Researcher: The target is COX assembly mitochondrial protein from Lipomycetaceae.

Target sequence: MREVDRRPVPLWMLSPKDEGEINNRHGKFAREKCKDILTAFTECNRGRLLSTGWACRKQKDDMMECMLHYMQPEFREQIANEFLEEKKQLVLKARQENAELQKRAQGI

Starting nanobody: QVQLQESGGGLVQPGGSLRLSCAASGFTFSEYGMSWVRQAPGEGREWVSGIGDGGGRAYYARSVKGRFTIARDNVKNTLYLLMDSLKSDDTAVYYCARLRPFEPHGGFFDHWGQGTQVTVSS

Structure prediction before any mutation:
Amino acid sequence: MREVDRRPVPLWMLSPKDEGEINNRHGKFAREKCKDILTAFTECNRGRLLSTGWACRKQKDDMMECMLHYMQPEFREQIANEFLEEKKQLVLKARQENAELQKRAQGI
Amino acid sequence: QVQLQESGGGLVQPGGSLRLSCAASGFTFSEYGMSWVRQAPGEGREWVSGIGDGGGRAYYARSVKGRFTIARDNVKNTLYLLMDSLKSDDTAVYYCARLRPFEPHGGFFDHWGQGTQVTVSS
Repeated sequence: MREVDRRPVPLWMLSPKDEGEINNRHGKFAREKCKDILTAFTECNRGRLLSTGWACRKQKDDMMECMLHYMQPEFREQIANEFLEEKKQLVLKARQENAELQKRAQGI
Repeated sequence: QVQLQESGGGLVQPGGSLRLSCAASGFTFSEYGMSWVRQAPGEGREWVSGIGDGGGRAYYARSVKGRFTIARDNVKNTLYLLMDSLKSDDTAVYYCARLRPFEPHGGFFDHWGQGTQVTVSS
């Protein structure tokens, strides 16, 4: 068993750290999808000392609706699947690199 | 200081109903979107339902749509989840969570309750 392969942890298993990263990526995804609405809300609130909903109610309602839409689980599932594929590719690359290093060490 | 306290969980048979409540304090409840999020044993947290702050459009995960109803009472500062046609897959700790009003980074929620256990015996 190579050093990378000594821990045959299922790649689909998510650690608490992985769950946190997926949640952060999910939030970034939603903010990107809602960026024009978030910008409009930010511009409306510029210079205000108190966050009141009355002055920027439409912008706040639009922002809330957009963010709630992208909270739906299918979007998180997409993010999680991309994360797991990325993790799989990193493990496979590390295994290849260790195999090359072991070949060189044995030849030297 | 923001406090969210869930209640109404318990043991119920499949096909049964429960109503969860979340008492909110320490903030202007009517200005925040709210959500229910659940966590089954050994699983990550799963968003269940959300509701907006104003006239309150409700959103549901596909797994609970048609069975669960989210509602809010801005006079009593209380969030509700009405759960019907419960299944064993609904067994989890249910959390009340406050939607972050504006954040250029981070997750969706800035505060969480302590959770209430729902158990659906099969």

Modeller: Every structure and binding outcome here is predicted, not measured.

Researcher: Numbering sequentially along each chain, the first round mutates the nanobody's CDR3: Gly106→His. The glycine makes a backbone hydrogen bond to target Arg31. What happens?

Modeller: Predicted binding is about the same, so the starting nanobody remains the baseline. Histidine only grazes Arg31, and nanobody Phe102 leaves target Leu38, suggesting neither contact is essential here.

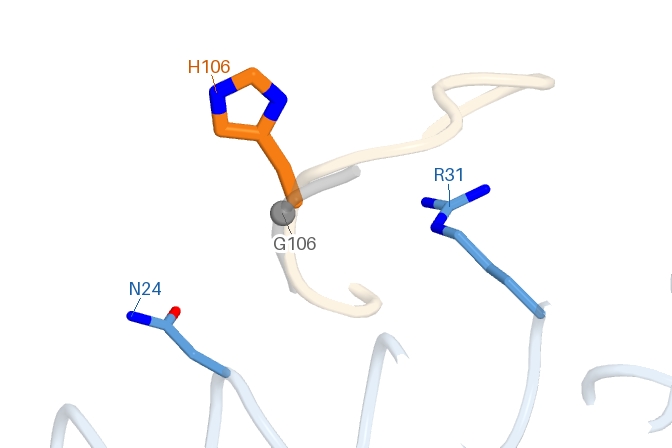
Gly106→His is shown with the old side chain gray, the new one orange, and target Asn24 and Arg31 blue. The close-ups each come from a single predicted structure, whose polar contacts are dashed; some don't hold up in repeat predictions, and the text doesn't count them.

Researcher: And Leu99→Val in CDR3? Leucine rests against target Met64, Leu68 and Met71.

Modeller: The modelled interface holds level, and leucine stays. The shorter valine loses Leu68 but reaches both methionines, which may suffice.

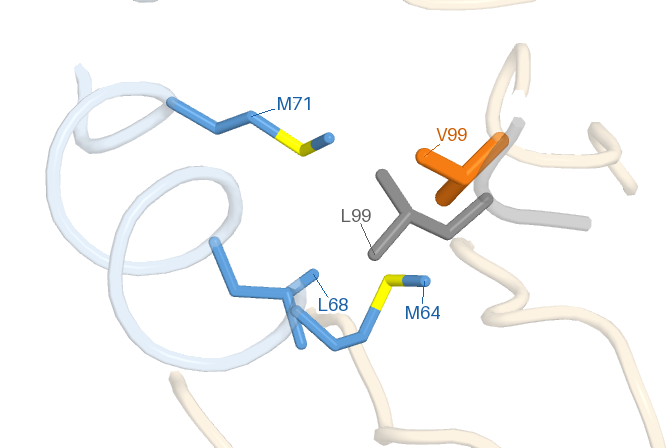
Leu99→Val appears with target Met64, Leu68 and Met71.

Researcher: In CDR2, Arg57 forms a salt bridge with target Glu65. What does Arg57→His do?

Modeller: It makes little difference to predicted binding and is set aside. Histidine hardly reaches Glu65, so the bridge seems dispensable.

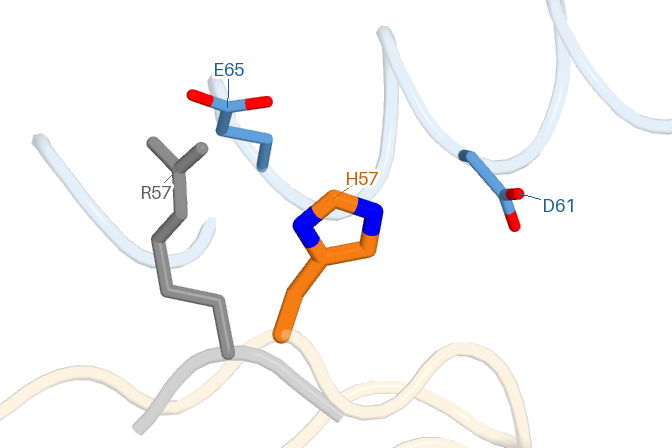
Arg57→His is drawn beside target Asp61 and Glu65.

Researcher: What about Glu103→Ser in CDR3, where glutamate just brushes target Arg31?

Modeller: The prediction is essentially unchanged, as is the baseline. Serine gains a backbone hydrogen bond to Arg31, and the nanobody framework adds contacts with target Leu68 and Pro73, without evident benefit.

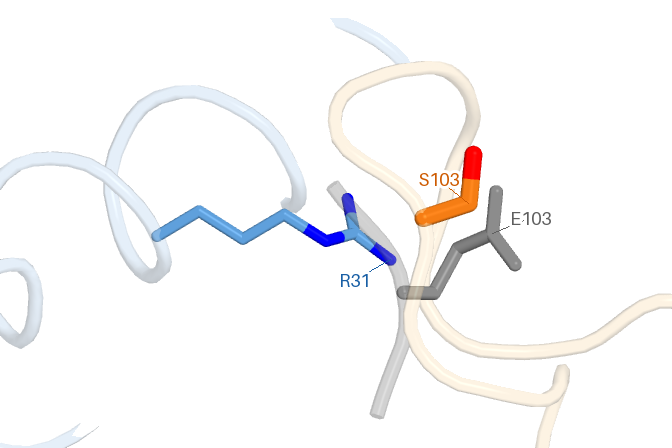
Glu103→Ser is shown with target Arg31.

Researcher: Next is Tyr32→Asn in CDR1. The tyrosine has no lasting contact with the target.

Modeller: This variant is predicted to bind more tightly and becomes the baseline. Asparagine has no lasting contact either, but framework Glu46 now meets target Pro73, while framework Tyr60 and Arg62 gain backbone hydrogen bonds to target Gln72. The effect is probably indirect, perhaps a shift in how the nanobody sits.

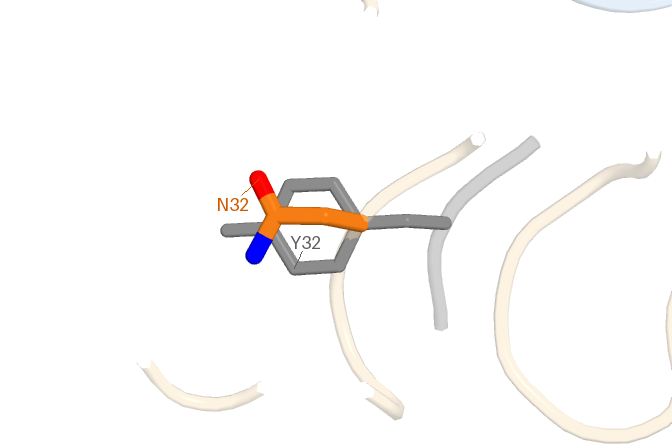
Tyr32→Asn is shown with no target residue near enough to draw.

Researcher: CDR3's Phe102 lies against target Leu38, Phe41 and Met63. How does Phe102→Thr fare?

Modeller: Modelled binding stays comparable, so phenylalanine remains. The small threonine keeps only Met63, suggesting the other two contacts add little.

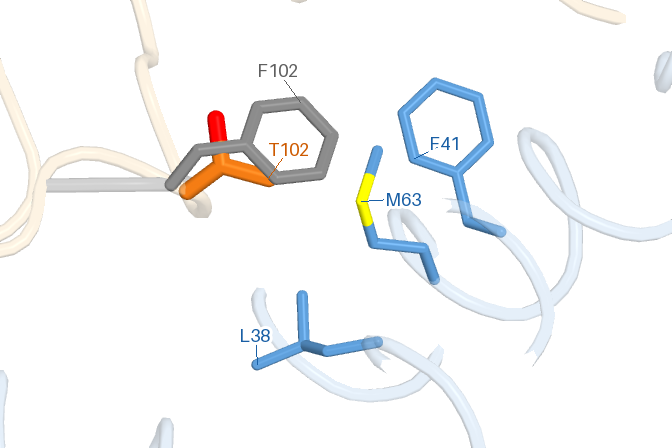
Phe102→Thr appears with target Leu38, Phe41 and Met63.

Researcher: And Pro104→Val in the same loop? Proline only skims target Arg31.

Modeller: The modelled interface improves, and Val104 joins the baseline. It makes a backbone hydrogen bond to Arg31. Nanobody Phe102 trades target Leu38 for Met64 and Met67, while nanobody Leu99 and Pro101 lose target Met64 and Met63, respectively. Removing proline's constraining ring may let the loop settle more favorably.

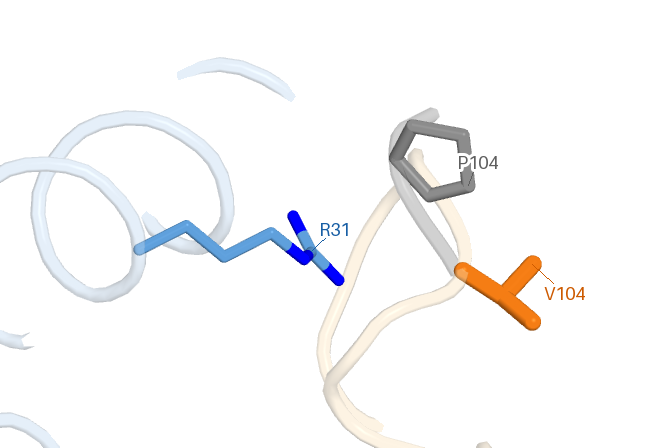
Pro104→Val is drawn beside target Arg31.

Researcher: What about Gly106→Thr? The glycine still has its backbone bond to target Arg31.

Modeller: That variant is predicted to bind more weakly, so glycine stays. Threonine holds no steady contact, and nanobody Phe102 exchanges target Met64 and Met67 for Phe41, although nanobody Glu103 picks up a backbone bond to Arg31. Histidine lost glycine's bond harmlessly on an earlier baseline, so the cost may come from threonine's branched side chain rearranging this version of the loop.

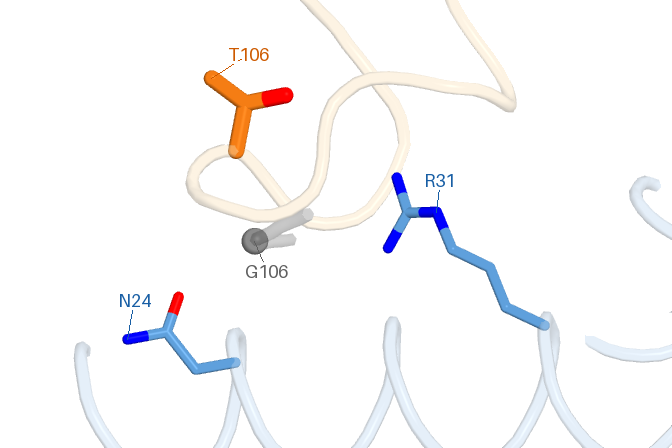
Gly106→Thr is shown with target Asn24 and Arg31.

Researcher: Back at CDR2's salt bridge with target Glu65, what does Arg57→Lys do?

Modeller: Predicted binding scarcely moves, and arginine is retained. Lysine preserves both the positive charge and the bridge.

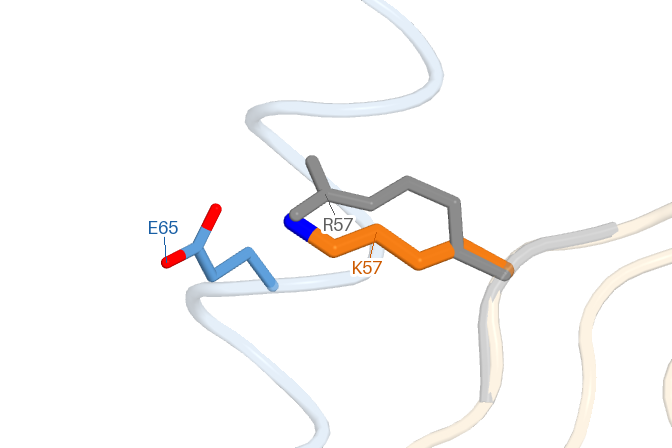
Arg57→Lys appears with target Glu65.

Researcher: Now Phe102→Leu. Phenylalanine contacts target Met63, Met64 and Met67, with a backbone hydrogen bond to Arg31.

Modeller: Here the modelled interface deteriorates, and the mutation is dropped. Leucine keeps all those contacts, so they don't explain it. Threonine was tolerated before Val104 arrived, so any preference for the aromatic ring may depend on the loop's new arrangement.

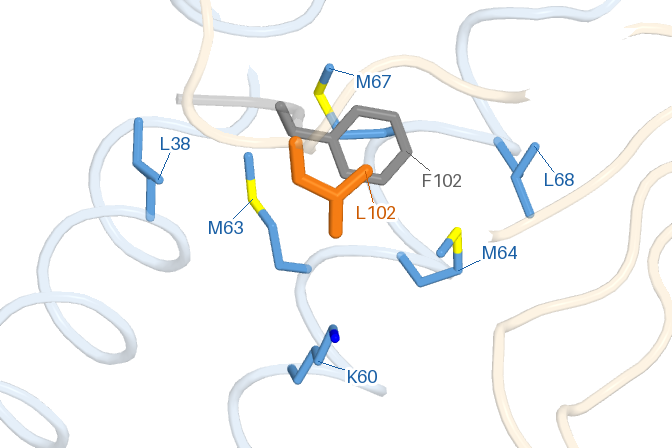
Phe102→Leu is drawn among target Leu38, Lys60, Met63, Met64, Met67 and Leu68.

Researcher: In CDR2, Tyr59 presses against target Met64, Glu65 and Leu68. What comes of Tyr59→Ser?

Modeller: The nanobody is predicted to bind more tightly, making this the new baseline. Serine touches only Leu68. Fewer contacts don't themselves explain the gain, though the bulky ring may have crowded this stretch of helix.

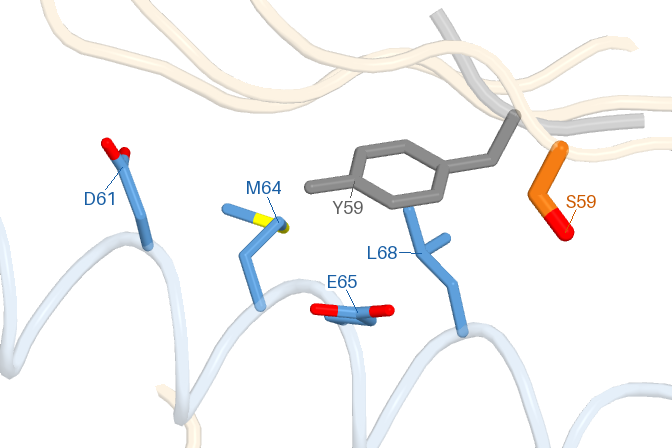
Tyr59→Ser is shown with target Asp61, Met64, Glu65 and Leu68.

Researcher: And Asp53→Ser in CDR2? Aspartate forms salt bridges with the target's Arg57 and Lys60, but sits near its similarly charged Asp61.

Modeller: The modelled interface is neither better nor worse, so aspartate stays. Serine lightly touches target Lys60, Asp61 and Met64, and nanobody Phe102 gains contact with Lys60. Lost attraction and relieved repulsion may cancel.

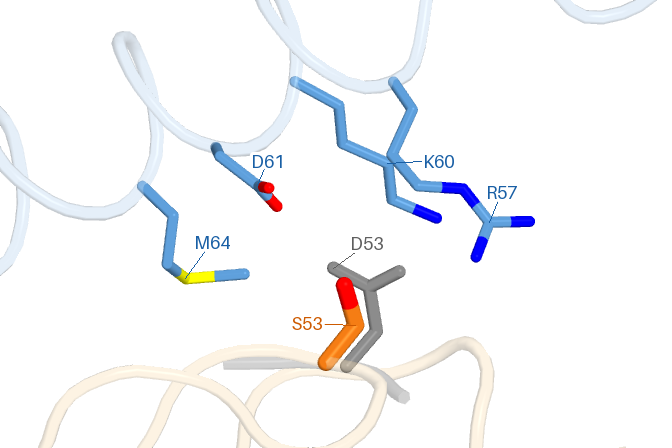
Asp53→Ser appears with target Arg57, Lys60, Asp61 and Met64.

Researcher: CDR1's Ser35 makes glancing contact with target Leu68 and Met71. How does Ser35→Tyr fare?

Modeller: It is predicted to bind far more weakly and is discarded. Tyrosine lies against Met71, but despite some new contacts elsewhere, nanobody Glu46 loses target Pro73, nanobody Ser59 loses Leu68, and nanobody Arg62 loses its backbone bond to target Gln72. The large ring probably lacks room and displaces the surrounding interface.

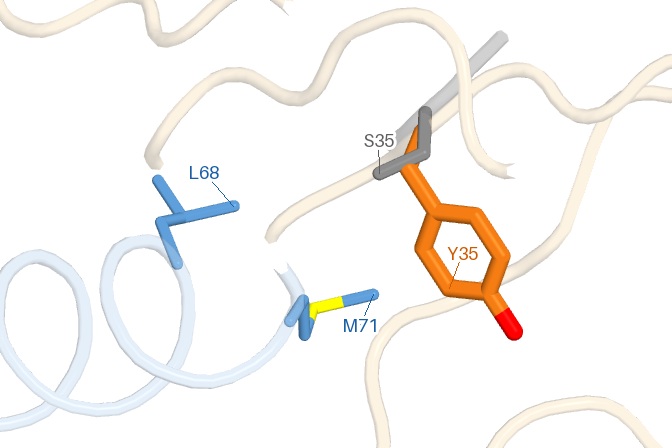
Ser35→Tyr is drawn beside target Leu68 and Met71.

Researcher: What about Val104→Asp, given valine's backbone bond to target Arg31?

Modeller: Predicted binding holds steady, and valine remains. Aspartate makes the same bond, which fits the backbone mattering more here than the side chain.

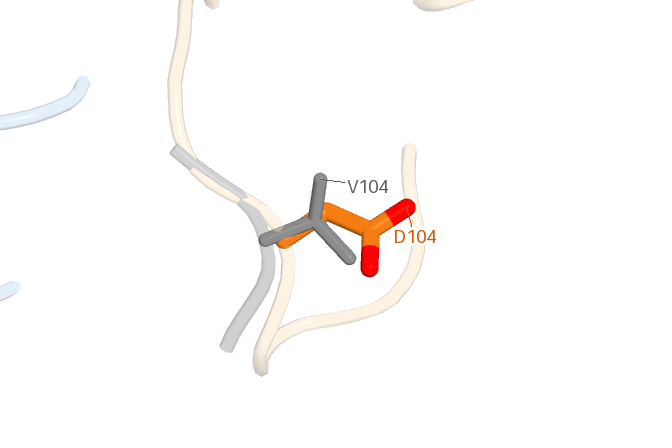
Val104→Asp is shown with no target residue near enough to draw.

Researcher: And Glu103→Gln? On this baseline, glutamate just grazes target Leu38.

Modeller: No real change is predicted, so the baseline stands. Glutamine brushes target Arg31, Phe41, Thr42 and Met63, while nanobody Arg57 gains contact with target Asp61. As with serine, the charge here seems unimportant.

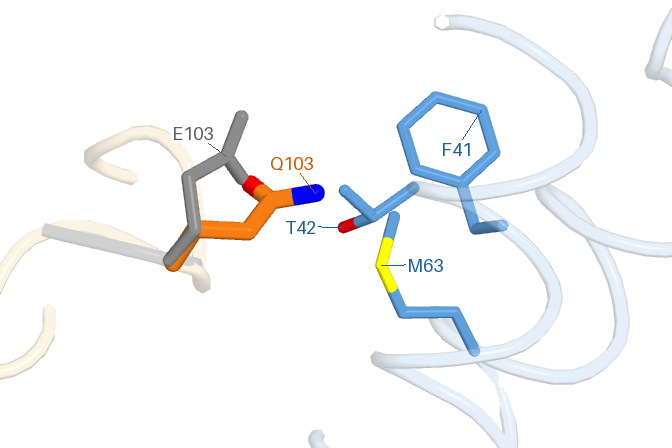
Glu103→Gln appears with target Phe41, Thr42 and Met63.

Researcher: What does Asp53→Tyr do? Aspartate still pairs with target Arg57 and Lys60, close to Asp61.

Modeller: The modelled interface comes out about even, and the mutation isn't kept. Tyrosine rests on target Lys60 and Met64 and hydrogen-bonds to Asp61's side chain and backbone, plausibly just compensating for the lost salt bridges.

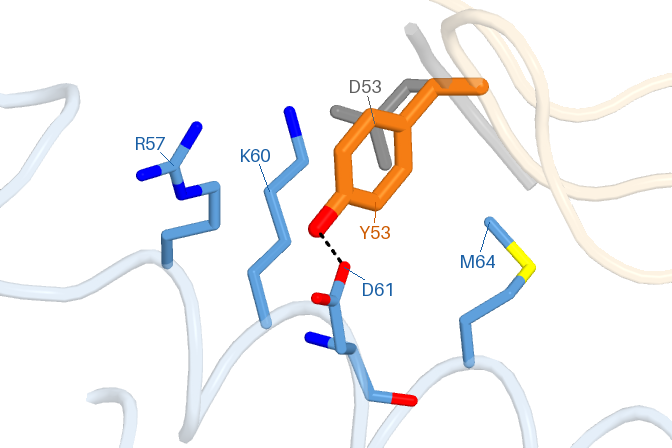
Asp53→Tyr is drawn with target Arg57, Lys60, Asp61 and Met64.

Researcher: Which design ranks highest overall?

Modeller: The one carrying Tyr32→Asn, Pro104→Val and Tyr59→Ser, which is predicted to bind far more tightly than the start.

Final nanobody: QVQLQESGGGLVQPGGSLRLSCAASGFTFSENGMSWVRQAPGEGREWVSGIGDGGGRASYARSVKGRFTIARDNVKNTLYLLMDSLKSDDTAVYYCARLRPFEVHGGFFDHWGQGTQVTVSS

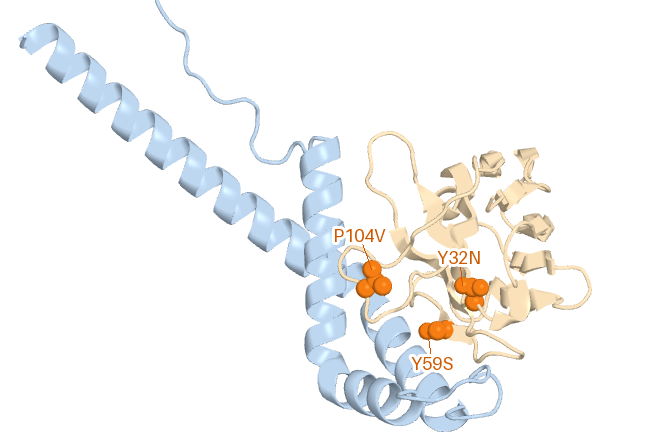
The whole complex shows the target in pale blue and the nanobody in pale orange, with the mutated side chains Asn32, Ser59 and Val104 as orange spheres.

Researcher: So what does this target want from a binder?

Modeller: The predictions favor hydrophobic side chains against its methionine-rich helix. Nanobody Leu99, Phe102 and Phe108 together cover target Met63, Met64, Met67 and Met71, while CDR3 backbone bonds engage target Arg31 and Asn24. Framework Glu46, Trp47 and Tyr60 through Arg62 hold target Met71 through Glu74, although no mutation tests those framework residues or Phe108.

In the final nanobody's setting, the predictions prefer asparagine to tyrosine at 32, small serines to tyrosines at 35 and 59, phenylalanine at 102, a residue without proline's constraint at 104, and glycine at 106. The charges at nanobody 53, 57 and 103 appear replaceable. They disfavor leucine at 102, threonine at 106 and, above all, bulky tyrosine at 35.